Target, a DUF1425 domain-containing protein from Campylobacterales: MPITKSLTPLYAAGILLVLMSGCASKVDIIGEERVEINHHKSFQEGAFLKVVAELENDDNDETEGFVYQIEWYDKNGIIKDTTPWKPITIHKNQKVQIVEMSSVPDVVDYKIIVSVPEK
Starting binder, a nanobody: QVQLVESGGGLVQAGGSLRLSCAASGLTLSTYQMGWFRQAPGKEREFVAAINPFGFKVYADSVKGRFTISRDNSKNTQYLQMNSLKPEDTAVYYCAASRNGSLRHASQYDYWGQGTQVTVSS

The two are predicted to dock like this:
Amino acid sequence: MPITKSLTPLYAAGILLVLMSGCASKVDIIGEERVEINHHKSFQEGAFLKVVAELENDDNDETEGFVYQIEWYDKNGIIKDTTPWKPITIHKNQKVQIVEMSSVPDVVDYKIIVSVPEK
Amino acid sequence: QVQLVESGGGLVQAGGSLRLSCAASGLTLSTYQMGWFRQAPGKEREFVAAINPFGFKVYADSVKGRFTISRDNSKNTQYLQMNSLKPEDTAVYYCAASRNGSLRHASQYDYWGQGTQVTVSS
Repeated sequence: MPITKSLTPLYAAGILLVLMSGCASKVDIIGEERVEINHHKSFQEGAFLKVVAELENDDNDETEGFVYQIEWYDKNGIIKDTTPWKPITIHKNQKVQIVEMSSVPDVVDYKIIVSVPEK
Repeated sequence: QVQLVESGGGLVQAGGSLRLSCAASGLTLSTYQMGWFRQAPGKEREFVAAINPFGFKVYADSVKGRFTISRDNSKNTQYLQMNSLKPEDTAVYYCAASRNGSLRHASQYDYWGQGTQVTVSS
């Protein structure tokens, strides 16, 4: 592809990669990068949204305790609710699945927040 | 009855520093998420910084590296250290608290202070 139009192909490739990589904007890691969200997806179940995600402990040396929260958004991008902060323990070199369902209706989008406790 | 009282605002030259305090009564600060929001004239209240009940801190992009949120649980008080202040930081700063909800969204907070004015002159 010509370099003079490289921004257009890069934007197109970048847009495709962002779409293929999914919801990078739907994940927020607060603190250390010792946890990874390998994949996540949502399912509309009536007026409620179900979110499934896989969290991985990237710290090969330690079992880690994390806290997480799901933010729930309506079709206009307005936050409607959250889960409480929930503790989760992930043993070293392990992956754990989380499953959350919105408790209010008319939720169509989400964001997963993971906080790594200070040592 | 829950009360949040901000203090420490004032007039400061660009590049200067201020430390805001938010003293809480009627709640135990360590079990709450705590936030700072600001509102300039004619603008909507915007997120500045927050600390969750587990001590983790988030910042608006515009203040990262310049502002530091902290708390002293023994004094039931949270703080906002503001360094390298800019004229665009001029606003009324509000302390907020809730037991649950999003850290970054003002609508998620249950209790609010009255605000303290910060004015940064060029």

Everything here is computed: neither the structures nor the binding outcomes have been measured in a laboratory. Residues are numbered sequentially along each chain.

Let's look at the site first. On the target, strands and loops bring together greasy residues (Ile30, Val67, Ile79, Trp85), polar ones (Gln69, Thr82, Ser115) and acids (Asp28, Glu71). The binder's second loop, CDR2, lies over Ile30, Val67, Trp85 and the stretch from Ser115 to Glu118. Its third loop, CDR3, reaches Gln69, Glu71, Ile79, Thr82 and Trp85, with Arg104 forming a salt bridge to Asp28. This starting design is our first parent; whenever a variant is predicted to be better, it becomes the next one.

## Asn52Asp

Binder Asn52, in CDR2, sits against target Trp85 and hydrogen-bonds to Ser115. Aspartate is nearly the same size but carries a negative charge. Would the Asn52Asp variant bind the target less well than the parent?

Prediction: Yes, much less well. The model finds no dependable placement for the variant, so there are no new contacts to read. The added charge may be unwelcome in this setting, but the contacts alone don't settle it. The parent stays.

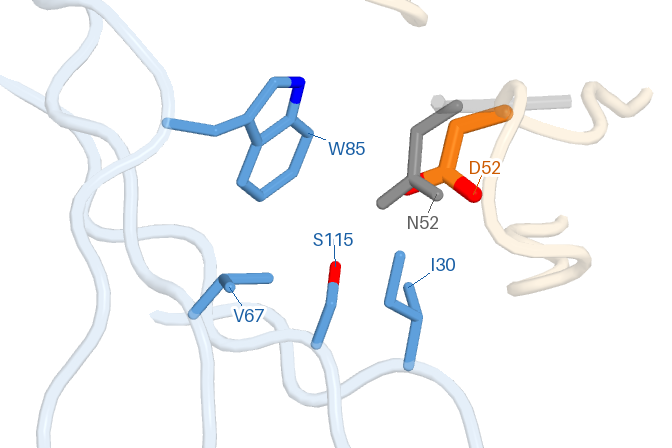
Close-up of Asn52Asp near target residues Ile30, Val67, Trp85 and Ser115, with the old side chain gray, the new one orange and the target blue. Throughout, dashed lines are the polar contacts of just the one model drawn; a bond that most other predictions lack is treated as absent in the text.

## Asn52Phe/Phe56Tyr

Now two CDR2 positions change together. Asn52 has its contacts with Trp85 and Ser115, while Phe56 covers Ile30, Ser115, Val116, Pro117 and Glu118. How does Asn52Phe/Phe56Tyr look for binding?

Prediction: Poor; binding deteriorates badly. Again no trustworthy complex emerges. Phenylalanine can't replace asparagine's side-chain hydrogen bond, which may contribute, but the pair can't be separated here. The parent is unchanged.

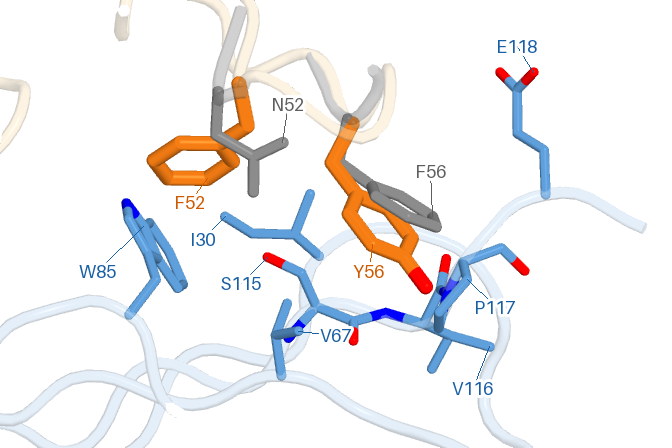
Asn52Phe and Phe56Tyr laid onto the earlier design's pose, near target residues Ile30, Val67, Trp85, Ser115, Val116, Pro117 and Glu118.

## Asn52Phe/Arg104Ser

Phenylalanine returns at 52, this time with a CDR3 mutation. Arg104 holds target Asp28 through a salt bridge; serine has no charge to offer. Does Asn52Phe/Arg104Ser reduce the binder's affinity for the target?

Prediction: Yes, it reduces it severely. The variant has no reliable pose. Losing a positive charge opposite an aspartate could hurt, and so could losing the polar group at 52; nothing here tells the two apart. We keep the parent.

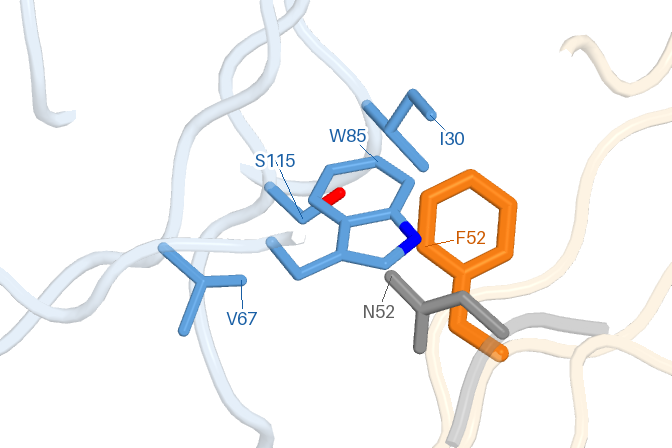
Asn52Phe laid onto the earlier design's pose, near target residues Ile30, Val67, Trp85 and Ser115.

## Phe54Leu

Phe54, in CDR2, rests against target Val67 and Trp85. Leucine is also greasy, but smaller and without a ring. Could someone check whether Phe54Leu gives the target a stronger partner than the parent?

Prediction: No, a far weaker one. The modelled interface is not dependable. Perhaps leucine covers Trp85 less well than an aromatic ring does, though without a clear pose that is only an inference. The parent holds.

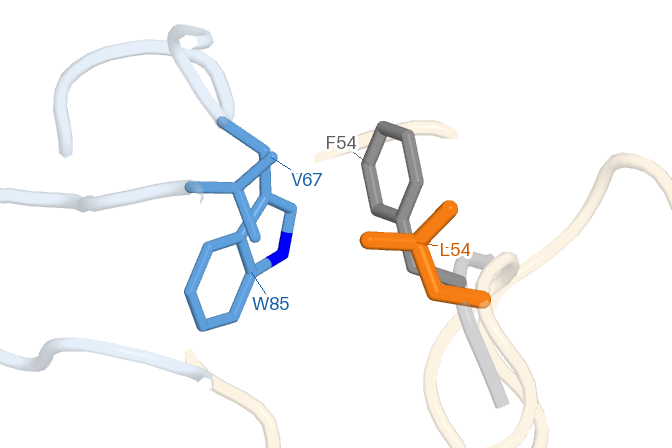
Close-up of Phe54Leu near target residues Val67 and Trp85.

## Phe56Asn/Gln108Met

Phe56 spreads over Ile30 and the Ser115 to Glu118 stretch. Across the interface, Gln108 in CDR3 touches Ile79. One mutation swaps grease for polarity, the other polarity for grease. Would Phe56Asn/Gln108Met disrupt binding to the target?

Prediction: No, it enhances binding. Asn56 keeps touching Ile30 and gains hydrogen bonds to Ser115 and to the backbone of Val116. Met108 reaches Asp81 as well as Ile79. There are losses too: Asn52 leaves Trp85, and the backbone of Gly101 lets go of Gln69. A polar side chain at 56 plausibly suits the polar groups there, but the mutations arrive together, so neither earns the credit yet. Both carry forward in the new parent.

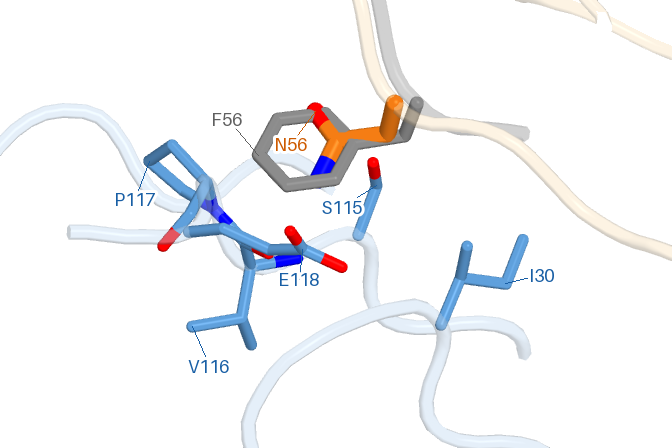
Close-up of Phe56Asn near target residues Ile30, Ser115, Val116, Pro117 and Glu118.

## Asn52Asp in the new parent

We have met this mutation before, but its surroundings have changed: position 56 is now asparagine and 108 methionine. Asn52 still hydrogen-bonds to Ser115. Would the Asn52Asp variant bind the target less well than this parent?

Prediction: No, it binds better. Asp52 keeps the hydrogen bond to Ser115. Elsewhere, Gln33 in CDR1 now hydrogen-bonds to Trp85, Pro53 sits against Trp85, and Phe54 moves from Trp85 to Phe66. The Arg104 salt bridge to Asp28 disappears. Aspartate is polar enough to serve Ser115, but that was true before; the reversal suggests that its neighbours matter. Asp52 joins the parent.

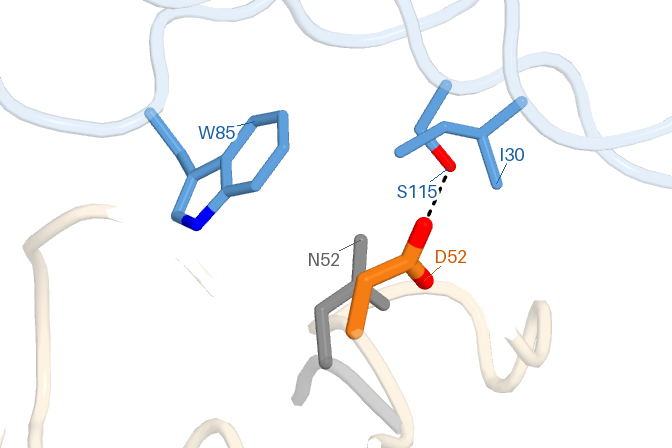
Close-up of Asn52Asp near target residues Ile30, Trp85 and Ser115.

## His105Ile

His105, in CDR3, lies against target Tyr73 and Ile79. Isoleucine is greasy but not aromatic. How does His105Ile look for binding?

Prediction: Poor; binding deteriorates sharply. Ile105 still meets Ile79 but loses Tyr73, and Phe54 loses Ser115. Arg104 regains its salt bridge to Asp28, yet that doesn't rescue the variant. An aromatic side chain probably suits Tyr73 better. His105 stays in the parent.

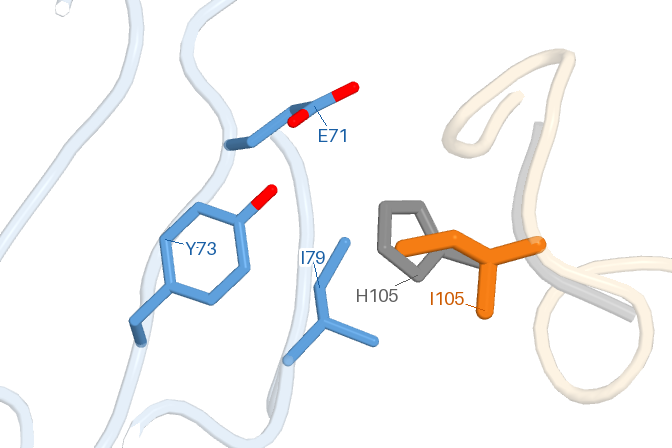
Close-up of His105Ile near target residues Glu71, Tyr73 and Ile79.

## Asp52Pro/Val58Ile

Asp52 hydrogen-bonds to Ser115, and Val58, also in CDR2, touches Ile30. Proline has no polar side chain; isoleucine is simply a larger valine. Does Asp52Pro/Val58Ile reduce the binder's affinity for the target?

Prediction: Yes, it reduces it. Pro52 makes no lasting contact with the target, while Ile58 still touches Ile30. Pro53 loses Trp85, and Phe54 loses Phe66 and Ser115. The backbone of Asn56 picks up a hydrogen bond to Ser115 and Arg104 recovers Asp28, without making up the difference. The missing polar group at 52 is a likely contributor, but Val58Ile is not tested separately. The parent stands.

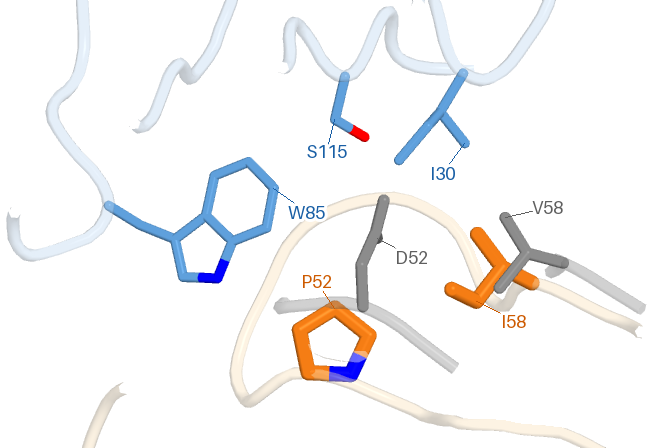
Close-up of Asp52Pro and Val58Ile near target residues Ile30, Trp85 and Ser115.

## Asn56Phe

This mutation puts the original phenylalanine back. In the parent, Asn56 touches Ile30 and Gly31 and hydrogen-bonds to Ser115 and the backbone of Val116. Could someone check whether Asn56Phe gives the target a stronger partner than the parent?

Prediction: No, a much weaker one. No pose can be trusted. Phenylalanine's side chain cannot form asparagine's hydrogen bonds, a plausible reason for the loss. Notice, too, that Asp52 beside Phe56 also fared badly in the starting design. Asn56 remains.

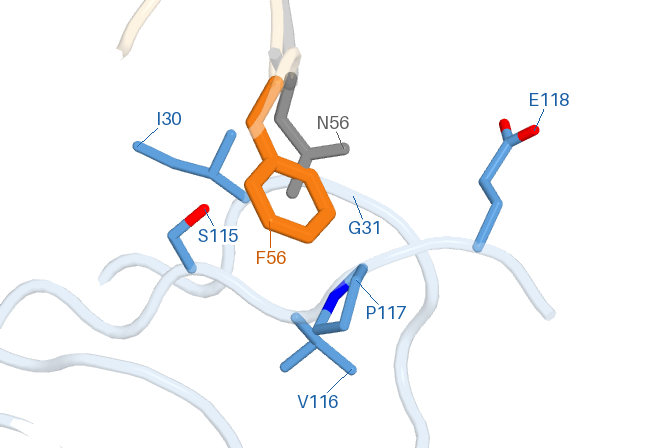
Asn56Phe laid onto the earlier design's pose, near target residues Ile30, Gly31, Ser115, Val116, Pro117 and Glu118.

## Gly101Leu

Gly101, in CDR3, has no side chain to speak of; in the parent its backbone hydrogen-bonds to target Gln69. Leucine adds considerable bulk. Would Gly101Leu disrupt binding to the target?

Prediction: Yes, binding is badly disrupted, and the model offers no convincing complex. The extra bulk probably interferes with the close backbone contact. Gly101 is kept.

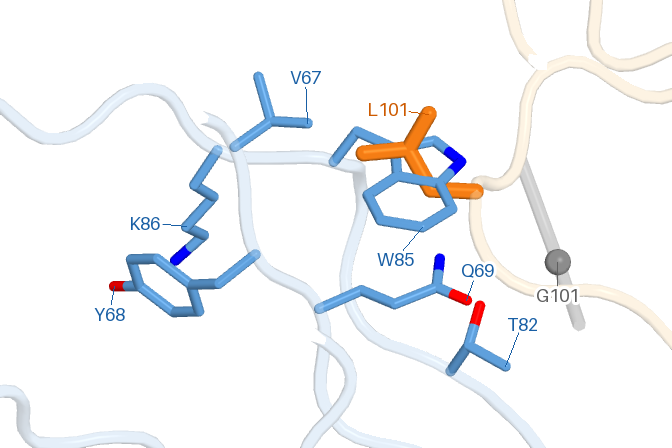
Gly101Leu laid onto the earlier design's pose, near target residues Val67, Tyr68, Gln69, Thr82, Trp85 and Lys86.

## Phe54Tyr/Asn56Ala

Phe54 now touches Phe66, Val67, Ser115 and Pro117, and Asn56 has the contacts we have just seen. Tyrosine adds a hydroxyl group; alanine removes asparagine's polar group. Would the Phe54Tyr/Asn56Ala variant bind the target less well than the parent?

Prediction: Yes, less well. Tyr54 keeps only Val67, and Ala56 keeps only Ile30. Pro53 loses Trp85, Asn100 loses its hydrogen bond to that residue's backbone, and Arg104 regains Asp28. Alanine can't supply side-chain hydrogen bonds, which fits the result, but tyrosine's share is unknown. The parent is unchanged.

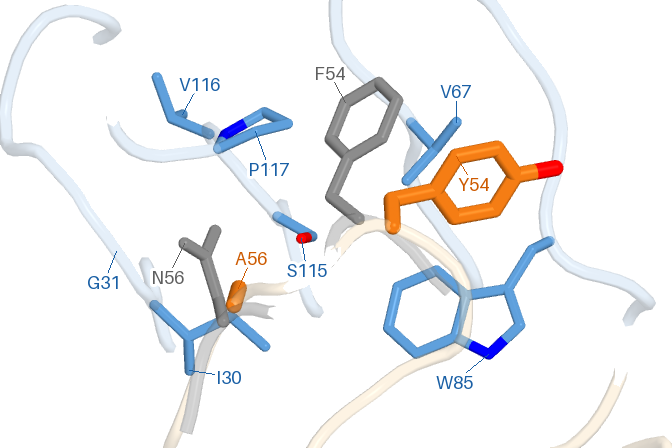
Close-up of Phe54Tyr and Asn56Ala near target residues Ile30, Gly31, Val67, Trp85, Ser115, Val116 and Pro117.

## Asn100Lys/His105Asn

Both mutations fall in CDR3. Asn100 sits against Pro84 and hydrogen-bonds to the backbone of Trp85; His105 covers Tyr73 and Ile79. How does Asn100Lys/His105Asn look for binding?

Prediction: Poor; binding deteriorates greatly. Lys100 does find partners: a salt bridge to Asp81, a hydrogen bond to the backbone of Thr82, and contact with Thr83 and Pro84. But Asn105 only grazes Ile79, Gly101 loses Gln69, Ser102 no longer rests against Glu71, and Phe54 loses Ser115. A new salt bridge evidently isn't enough to offset the rest. Which mutation does more harm remains open, and the parent stays.

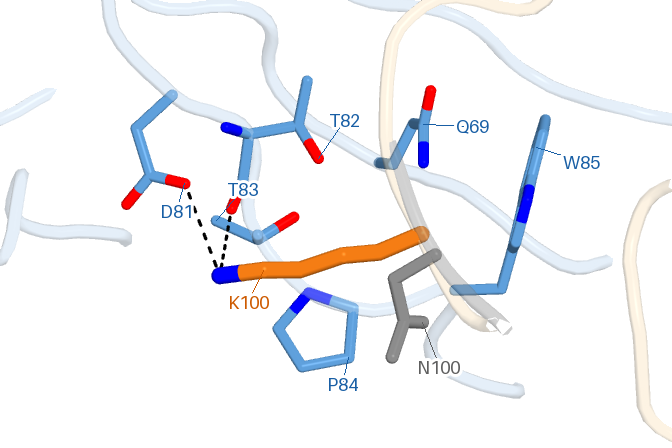
Close-up of Asn100Lys near target residues Gln69, Asp81, Thr82, Thr83, Pro84 and Trp85.

## Phe54Trp

Back to position 54, alone this time. Phe54 touches Phe66, Val67, Ser115 and Pro117; tryptophan is larger and still aromatic. Does Phe54Trp reduce the binder's affinity for the target?

Prediction: No, it leaves it about as is. Trp54 keeps Val67 and Pro117 and gains Trp85, while Phe66 and Ser115 drop away and Pro53 loses Trp85. One greasy aromatic seems to stand in for another, with gains and losses roughly balancing. With no improvement, Phe54 stays.

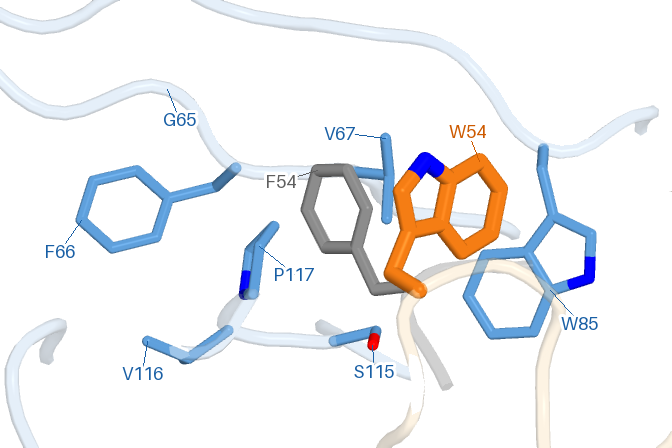
Close-up of Phe54Trp near target residues Gly65, Phe66, Val67, Trp85, Ser115, Val116 and Pro117.

## Asp52Arg/Arg104Pro

Asp52 hydrogen-bonds to Ser115. Arg104 now has only a marginal contact with Asp28. The first mutation reverses a charge; the second removes one. Could someone check whether Asp52Arg/Arg104Pro gives the target a stronger partner than the parent?

Prediction: No, a far weaker one, with no dependable pose. Arginine at 52 is much larger and oppositely charged, which may be part of the trouble, but the mutations aren't separated. The parent stays.

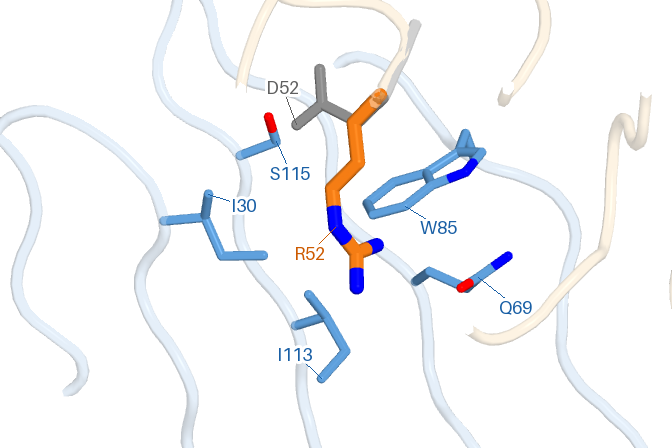
Close-up of Asp52Arg near target residues Ile30, Gln69, Trp85, Ile113 and Ser115.

## Phe54Leu in the current parent

Here is another familiar mutation in new company: Asp52, Asn56 and Met108 are all in place. Phe54 touches Phe66, Val67, Ser115 and Pro117. Would Phe54Leu disrupt binding to the target?

Prediction: No, it enhances binding. Leu54 gives up Phe66, keeps Val67, Ser115 and Pro117, and adds Val116. A compact greasy side chain plausibly suits this largely nonpolar patch. Why it fails in the starting design isn't clear from the contacts. Leu54 enters the parent.

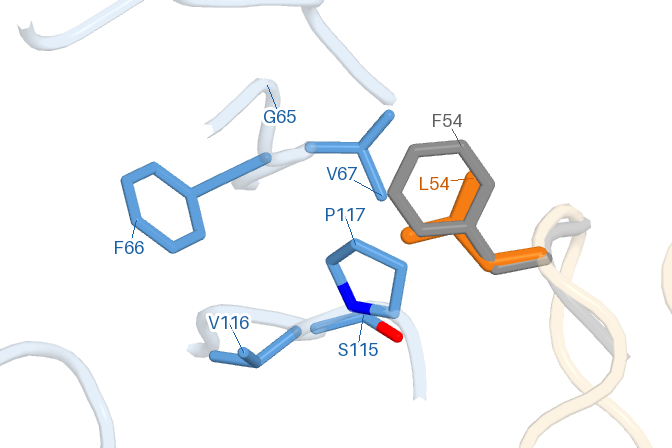
Close-up of Phe54Leu near target residues Gly65, Phe66, Val67, Ser115, Val116 and Pro117.

## Met108Gln

Met108, in CDR3, touches Ile79 and Asp81. This mutation restores the original glutamine. Would the Met108Gln variant bind the target less well than the parent?

Prediction: No, about as well. Gln108 keeps Ile79 and loses Asp81. Either side chain seems able to cover Ile79, and the contact with Asp81 appears to matter little. Met108 stays, since the swap brings no gain.

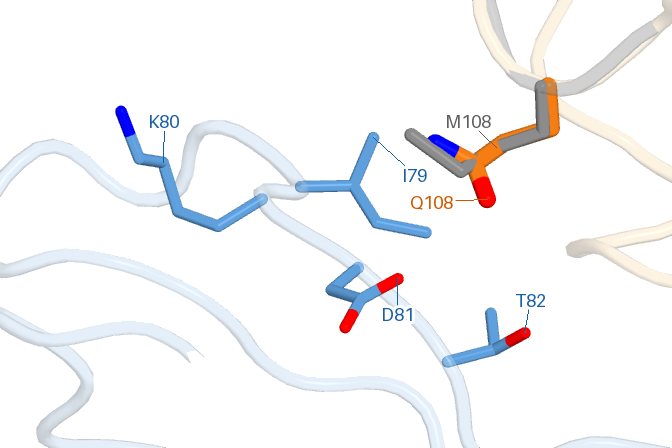
Close-up of Met108Gln near target residues Ile79, Lys80, Asp81 and Thr82.

## Pro53Ala

Pro53, in CDR2, rests against Trp85. Alanine is smaller. How does Pro53Ala look for binding?

Prediction: Poor; binding deteriorates. Ala53 has no lasting contact with the target, and Leu54 loses Val116. Alanine is probably too small to cover Trp85. Pro53 remains.

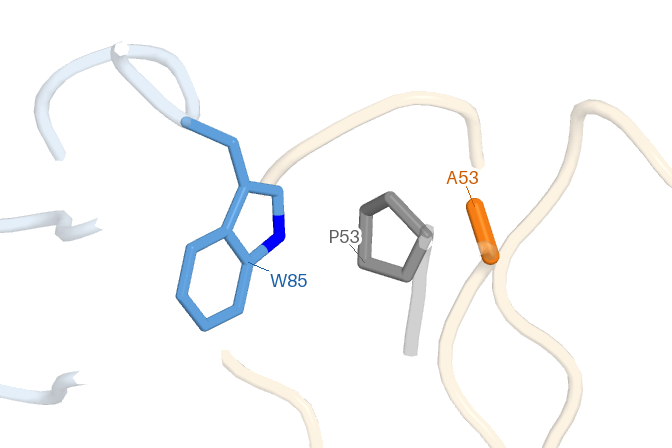
Close-up of Pro53Ala near target residue Trp85.

## Where the design ends up

The best design overall is the parent carrying Asn52Asp, Phe54Leu, Phe56Asn and Gln108Met. It is predicted to bind far better than the starting design, with a confident modelled interface.

Final binder: QVQLVESGGGLVQAGGSLRLSCAASGLTLSTYQMGWFRQAPGKEREFVAAIDPLGNKVYADSVKGRFTISRDNSKNTQYLQMNSLKPEDTAVYYCAASRNGSLRHASMYDYWGQGTQVTVSS

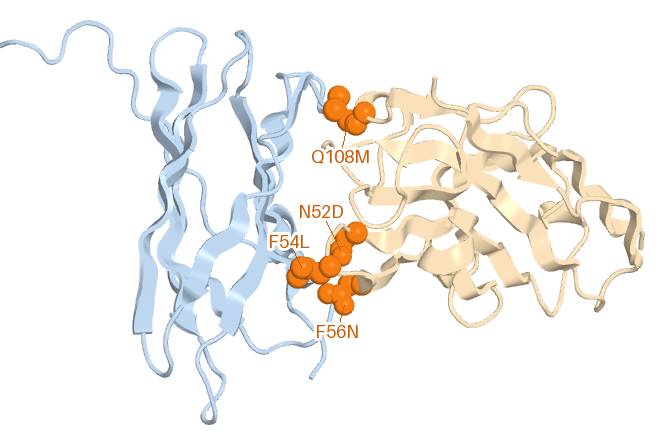
The whole final complex, with the target pale blue, the binder pale orange and the side chains that differ from the start shown as orange spheres.

## What this target wants from a binder

The predictions favor a CDR2 that mixes polar and greasy side chains. Position 56 wants a side chain that can hydrogen-bond to Ser115 and the backbone of Val116. Asparagine does this, and restoring phenylalanine is predicted to be costly. Position 52 favors aspartate near Ser115, but only alongside Asn56: with Phe56, it fares badly. Phenylalanine, proline and arginine at 52 all appear in losing variants, though always with a second mutation.

Position 54 wants grease against Val67 and Pro117. Leucine is best in the final setting and phenylalanine and tryptophan are about equal before it, yet leucine fails in the starting design. Position 53 favors proline over alanine against Trp85. Val58 touches Ile30; isoleucine keeps that contact, but its own effect is unknown.

In CDR3, keep Gly101 small so that its backbone can meet Gln69, and keep His105 against Tyr73 and Ile79. Asn100 serves Pro84 and the backbone of Trp85, though its replacement was tried only together with a change at 105. Position 108 is forgiving: glutamine and methionine look equivalent. Ser102, beside Glu71, and Leu103, against Trp85, are untested, as is Gln33 in CDR1.

Finally, be wary of chasing salt bridges. The one from Arg104 to Asp28 is absent from the final interface, and variants that regain it still lose ground. Retest promising mutations when their neighbours change, because Asn52Asp and Phe54Leu both reverse their predicted effect as the design around them shifts.